# A minibinder at the tyrosine face of a Sulfurovum RNA pyrophosphohydrolase

A tyrosine on a short helix marks this site on the RNA pyrophosphohydrolase of Sulfurovum sp. It has a phenylalanine beside it, lysines and arginines just beyond, and loops nearby that offer further nonpolar surface. All structures here are computed, and every gain or loss of binding is predicted rather than measured.

Target sequence: MQNKKSYRPNVAAVILSSKYPEKCEFFVAHRTDIRNAWQFPQGGIDEGETPEDALYRELLEEIGCNNVEILGEFPEWITYDFPKTARGKVYPFDGQTQKYFLVRLKEEAQINLQAFEIPEFKEYTFVKYDELFQKVTYFKRKVYRRVIDHFIKEGLI

Starting binder, 64 residues: MELLKKVTVRYDGDILDVSFYSDGTVIFENEKGNEWVDAMIPGFIPDEFLEILKQDPDFELLKE

The binder lays its sheet against the target's Y138 and F139, its helix against target P83 and T85, and several aspartates against target R141, K142 and R145. Each mutant is made from, and compared with, the best design so far, called the reference.

## The sheet and the aromatic pair

The first mutant is Y11->W, on the binder's first strand, where the tyrosine packs against target Y138. The change is predicted to leave binding to the target essentially unchanged. The larger ring reaches target F139 as well, but that brings no clear benefit here, and the starting design remains the reference.

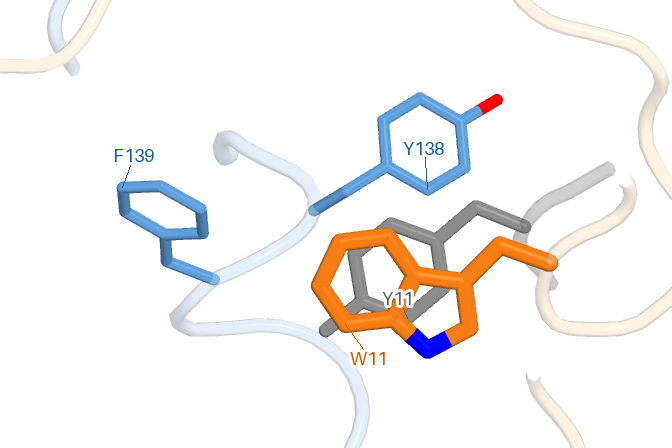
Y11->W beside target Y138 and F139, with the old side chain in gray, the new one in orange and target residues in blue. Here and below, any dashes link polar atoms that lie close in one sampled model; the description keeps to bonds found in a majority of the models.

Next comes E35->Y + I41->W + F44->N. Binder E35, on the fourth strand, pairs with target R35; in the following loop, I41 rests on target F82 and Y91, and F44 grazes target T85. Together these changes decrease the binder's predicted affinity. No reliable pose emerges, so the lost charge, the added bulk and the lost ring all remain possible causes.

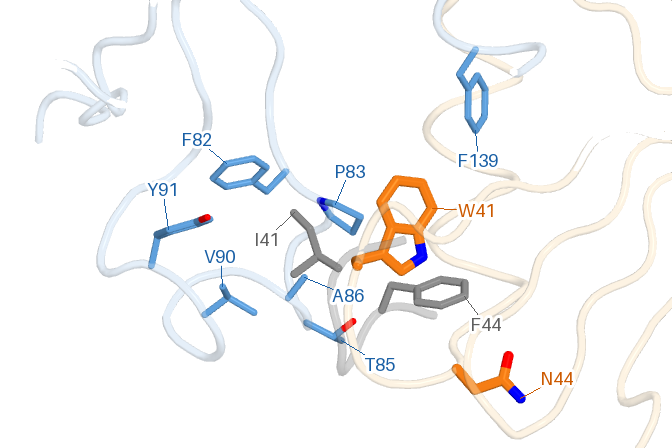
I41->W and F44->N with target F82, P83, T85, A86, V90, Y91 and F139.

In L16->Y + A39->G + F49->L, the original second-strand leucine touches target Y138, the fourth-strand alanine touches target I34, and the helix phenylalanine has no stable partner. Predicted recognition of the target is far poorer than in the reference. The binder cannot be placed with confidence. Crowding at position 16 or a strand loosened by glycine could contribute, but neither is tested alone.

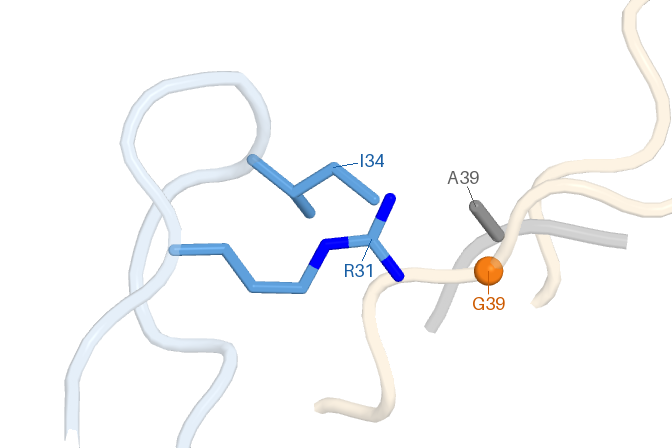
A39->G near target R31 and I34, with the mutant superimposed on the earlier design's pose.

F28->M replaces a third-strand ring that lies against target Y138 and F139. Computed affinity roughly matches the reference, which is retained. Methionine touches both rings and binder Y11 gains F139, while hydrogen bonds from binder W36 and D38 drop out. A flexible nonpolar side chain can apparently stand in for the aromatic one.

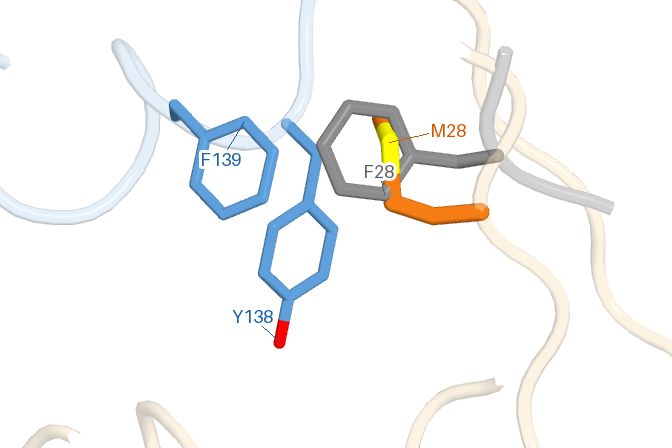
F28->M against target Y138 and F139.

## The charged rim and the fourth strand

D58->E lengthens a binder loop residue that forms a salt bridge with target K142. It is expected to leave binding about where it was, and is not adopted. The glutamate finds no lasting partner, which suggests that this bridge is dispensable, perhaps because binder D56 also pairs with that lysine.

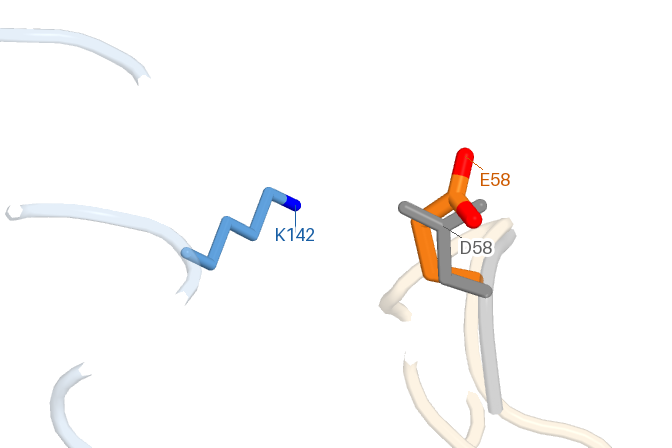
D58->E near target K142.

L16->S + V26->I + D38->Y alters the binder's sheet. L16 contacts target Y138 and V26 contacts target F139, while D38 hydrogen-bonds to target T137, touches F139 and pairs with K140. The combination greatly decreases modelled affinity. There is no trustworthy pose to inspect, though stripping nonpolar cover from Y138 while putting a ring in place of a small acid plausibly spoils the fit.

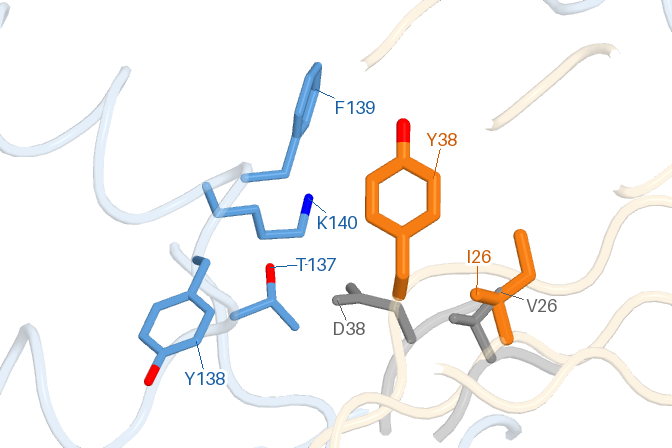
D38->Y and V26->I with target T137, Y138, F139 and K140.

E35->S + A39->N + E48->R changes the binder's partners for target R35 and I34, plus a helix glutamate that packs on target P83 and T85 and hydrogen-bonds to T85 and the backbone of K84 and T85. Recognition is predicted to be poorer than in the reference. Binder N39 still meets I34, but S35 only brushes target N36 and R48 only brushes target K84. Giving up acids beside basic target residues is a likely cost, though the changes cannot be separated.

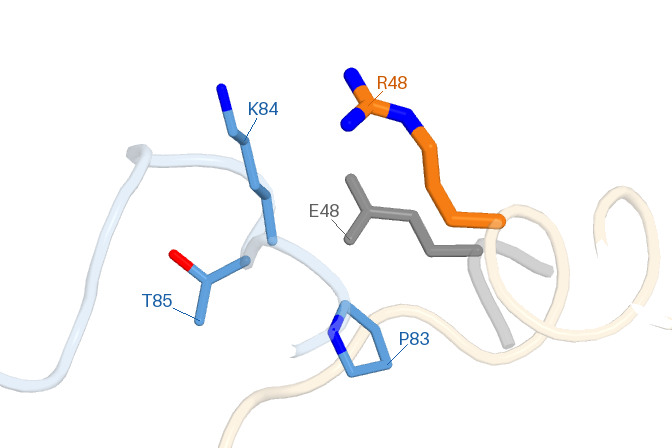
E48->R beside target P83, K84 and T85.

In D14->N + N30->D + I45->T, the second-strand aspartate starts out packed on and hydrogen-bonded to target Y138, and paired with target R141. N30, on the third strand, has no regular target contact, and loop residue I45 just reaches target T85. Predicted affinity rises, and this mutant becomes the reference. Binder N14 keeps only the hydrogen bond to Y138, D30 stays clear of the target, and T45 skims target K89. Nearby, the backbone of binder G43 now hydrogen-bonds to K89, and binder F44 packs on K89 and V90. A better-seated loop may explain the gain, but no single change can be credited.

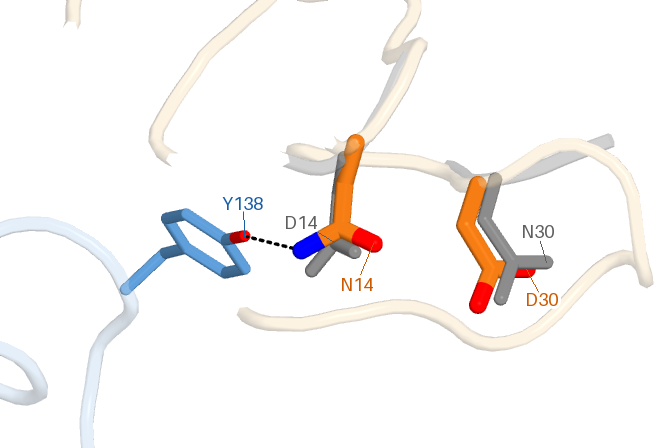
D14->N and N30->D with target Y138, the old binder superimposed on the new pose.

D12->A removes a binder loop carboxylate that, in this reference, barely reaches target K142. It weakens predicted binding. The alanine makes no consistent contact, and binder N14 loses its hydrogen bond to target Y138. The aspartate may help shape the turn, or offer general attraction to the basic helix.

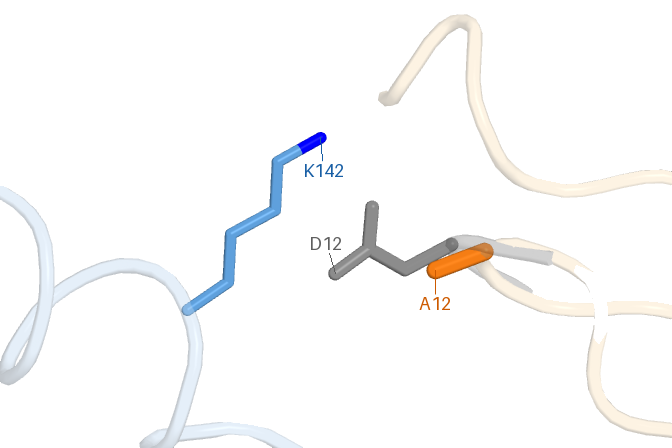
D12->A near target K142.

T45->I + D56->Q + D58->S restores the loop isoleucine, where threonine skims target K89, and neutralizes both aspartates that pair with target K142. These changes lower the binder's computed affinity. All the new side chains touch the target only lightly, and binder D12 takes up K142. Losing both acids may cost more than altering D58 alone, although the reversal at position 45 could also be responsible.

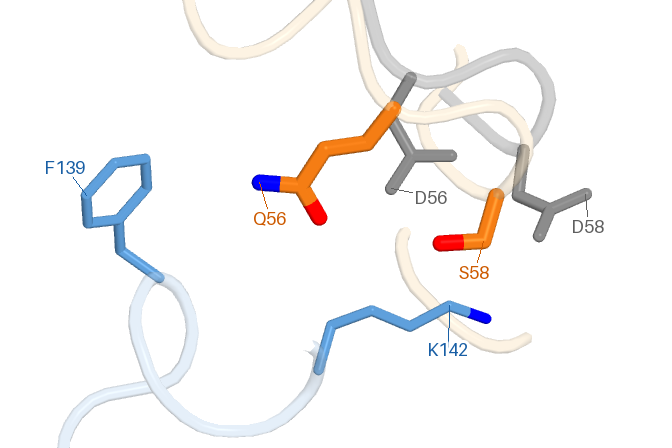
D56->Q and D58->S with target F139 and K142.

## The first turn of the sheet

Y11->W is now made in the reference carrying N14, D30 and T45, where the tyrosine still packs on target Y138. Predicted recognition is greatly improved, and this mutant becomes the reference. Binder W11 covers target Y138 and F139, and its backbone hydrogen-bonds to Y138. Next door, binder D12 forms salt bridges with target R141 and R145 and packs on K142. The same change is neutral in the starting design, where it also reaches both rings, so the benefit probably comes from how the whole turn settles in this background.

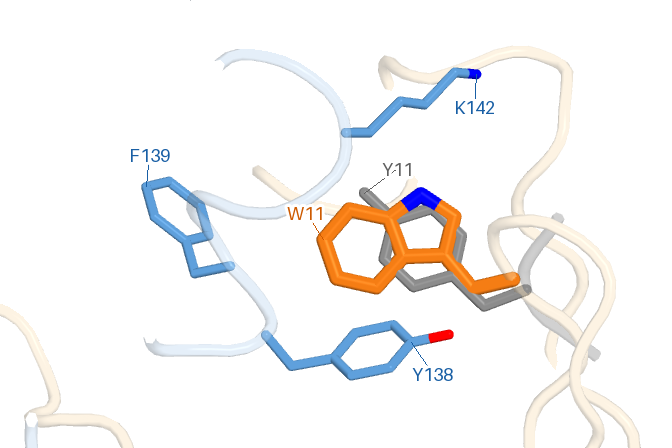
Y11->W with target Y138, F139 and K142.

W11->V + F28->T + Q55->Y shrinks the tryptophan and the phenylalanine that flank target Y138. It also replaces a helix glutamine that packs on target D81 and hydrogen-bonds to its backbone. Modelled affinity falls far below the reference. Binder V11 and T28 still touch Y138, but position 11 loses F139 and its backbone hydrogen bond, and binder D12 trades both arginines for a bridge to K142. Binder Y55 rests on D81 without the hydrogen bond. Small branched side chains probably cover the aromatic pair too thinly, though this mutant cannot isolate that effect.

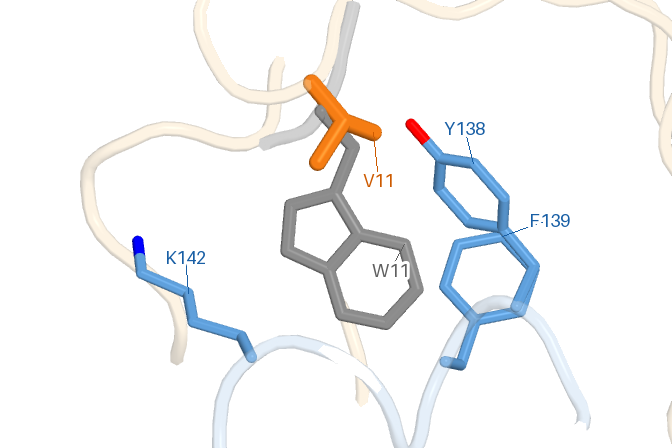
W11->V with target Y138, F139 and K142.

N14->Q adds a methylene to the binder amide that hydrogen-bonds to target Y138. It is predicted to weaken binding. The glutamine keeps that bond, but binder W11 loses its backbone bond to Y138, and D12 loses its hold on target R141 and K142. The longer side chain seems to meet its partner at the turn's expense.

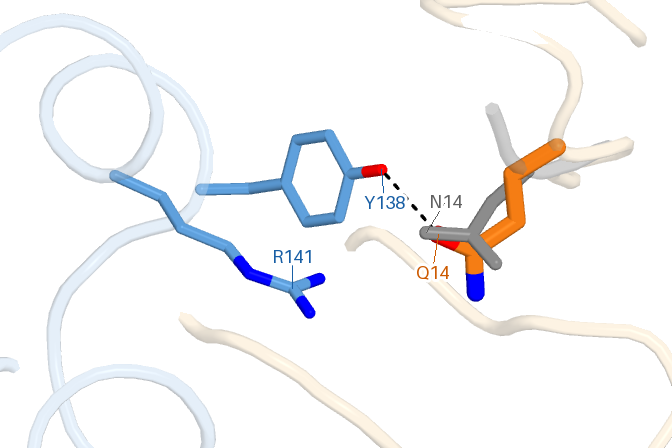
N14->Q with target Y138 and R141.

## The helix and its flanking loops

D47->E lengthens a binder helix residue with no steady contact on the target. The change decreases expected affinity. The glutamate makes no contact either, yet the backbone bond from binder W11 to target Y138 and the bridge from binder D12 to target R141 disappear. The contacts do not explain this distant effect.

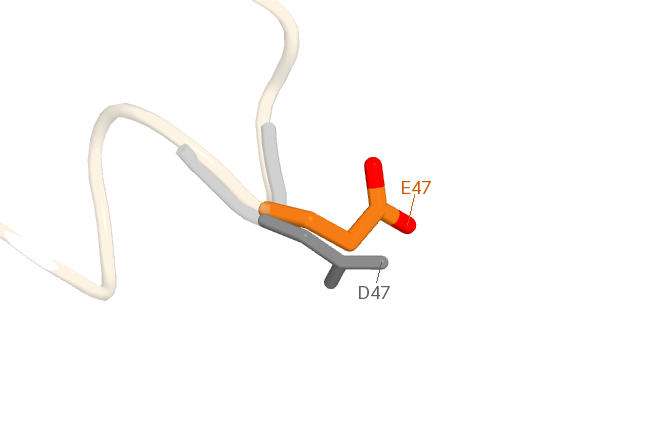
D47->E, with no target residue close enough to draw.

F49->Y + Q55->K + D58->E involves binder residues that, respectively, pack on target F139, hydrogen-bond to the backbone of target D81 and pair with target K142. Predicted recognition is much poorer than in the reference. Y49 still meets F139, K55 forms a salt bridge with D81, and E58 scarcely reaches K142. Binder W11 loses its backbone bond and D12 loses both arginines. Since D58->E is tolerated in the starting design, suspicion leans toward the added hydroxyl or the lysine. The new salt bridge does not rescue the combination.

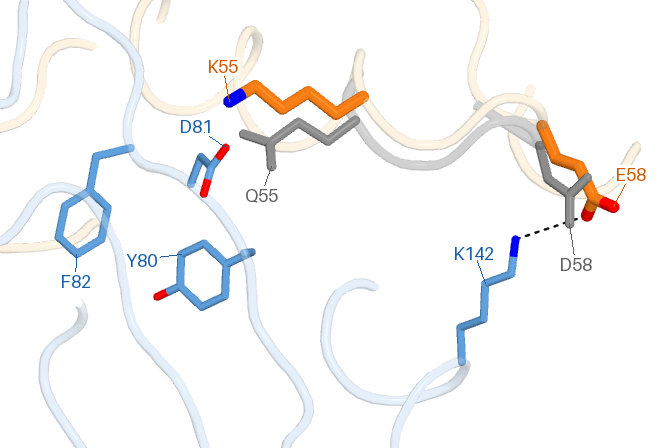
Q55->K and D58->E with target Y80, D81, F82 and K142.

L16->S + E51->R + Q55->Y replaces the leucine on target Y138 and the helix residues lying against target P83 and D81. Computed affinity drops sharply relative to the reference. No dependable pose is found. This is true of every mutant that alters L16, which hints that the leucine matters, although it is never changed alone.

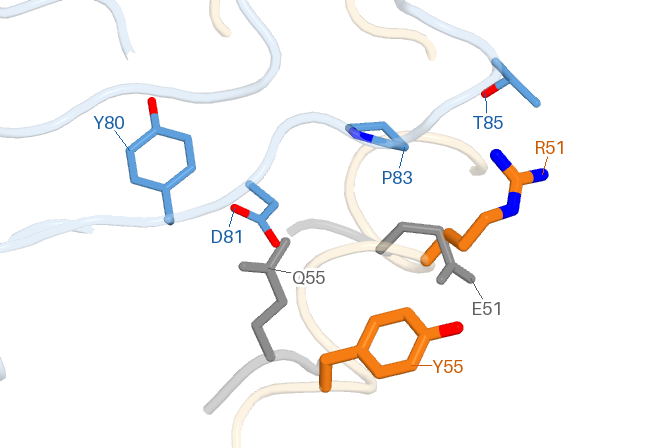
Q55->Y and E51->R with target Y80, D81, P83 and T85, the mutant superimposed on the earlier design's pose.

D12->I + F44->Y + Q55->H alters the binder's partner for target R141 and R145, a loop ring nestled among target F82, P83, A86, K89 and V90, and the glutamine on target D81. It is predicted to weaken binding severely. Binder I12 and H55 have no persistent contacts, Y44 keeps only P83, and W11 loses its backbone bond. Isoleucine cannot pair with arginine, and a hydroxyl may fit poorly in the largely nonpolar hollow, so the loss could arise at several places.

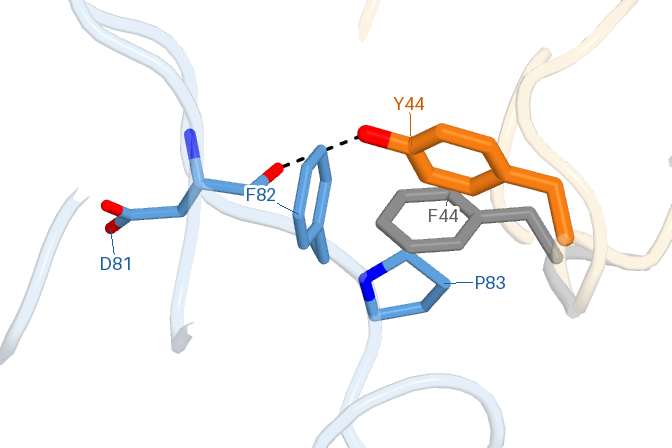
F44->Y with target D81, F82 and P83, the old binder superimposed on the new pose.

L53->F enlarges a binder helix residue that packs on target F139. This change greatly decreases predicted affinity. The new ring still touches F139, but binder W11 loses its backbone bond to target Y138, and D12 shifts from target R141 and R145 to a bridge with K142. The extra bulk probably nudges the binder out of its close fit.

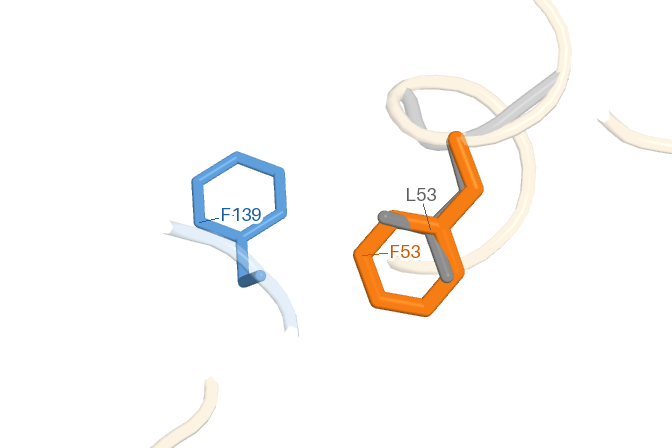
L53->F against target F139.

A39->P alters the binder's fourth strand, where the alanine touches target I34. Predicted recognition is improved over the reference, and the change is kept. The proline packs on target R31 instead, while binder D38 gives up its packing on target F139. Proline restricts the backbone and may hold this end of the strand in a suitable shape, though the contacts alone do not establish why it helps.

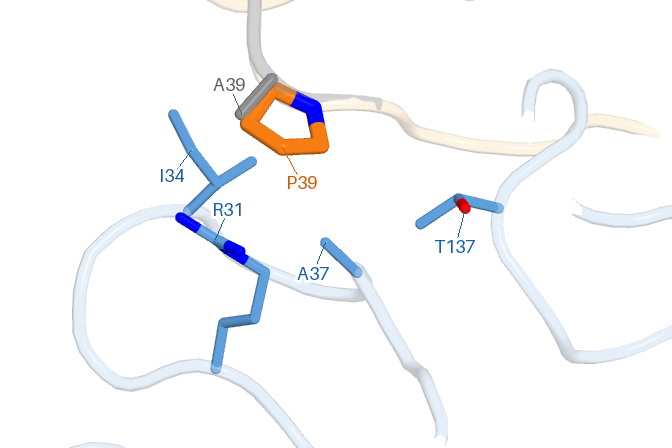
A39->P with target R31, I34, A37 and T137.

## The whole interface

The best design carries Y11->W + D14->N + N30->D + A39->P + I45->T. It has a confidently modelled interface and is predicted to bind far better than the starting design.

Final binder: MELLKKVTVRWDGNILDVSFYSDGTVIFEDEKGNEWVDPMIPGFTPDEFLEILKQDPDFELLKE

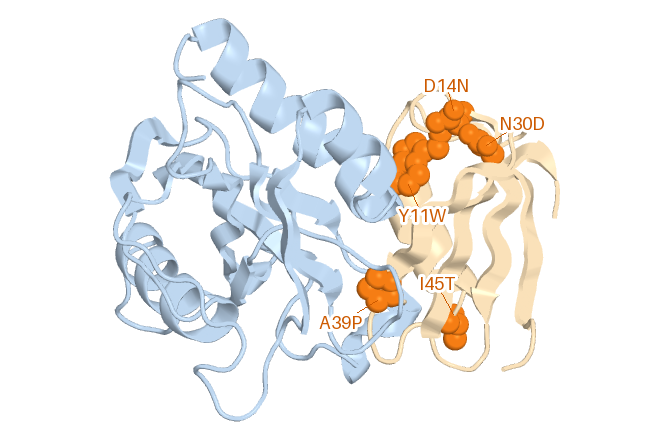
The final complex, with the target in pale blue, the binder in pale orange and side chains that differ from the start as orange spheres.

The predictions favor close nonpolar cover for target Y138 and F139. Binder W11 spans both, L16, F28 and W36 surround Y138, and F49, I52 and L53 meet F139. Size matters by position: methionine is tolerated at 28 in the starting design, while phenylalanine at 53 is strongly disfavored. On the fourth strand, W36 and D38 hydrogen-bond to the target backbone, and proline is preferred to alanine at 39, beside target R31.

The first turn does best with tryptophan at 11, aspartate at 12 facing target R141 and R145, and a short amide at 14. The tryptophan's advantage appears only once N14, D30 and T45 are present. Every confidently placed mutant that then lowers predicted affinity loses both the backbone bond from binder position 11 to target Y138 and the bridge from position 12 to target R141, so these are worth watching even after distant changes.

Around the edge, the models favor keeping binder F44 in the hollow by target F82, P83 and V90, E48 by target T85 and K89, Q55 on the backbone of target D81, and an acid facing target K142, although this evidence comes from combined changes. They argue against removing the charge at 12, lengthening the side chain at 14 or 47, and crowding target F139 with extra bulk from the binder's helix.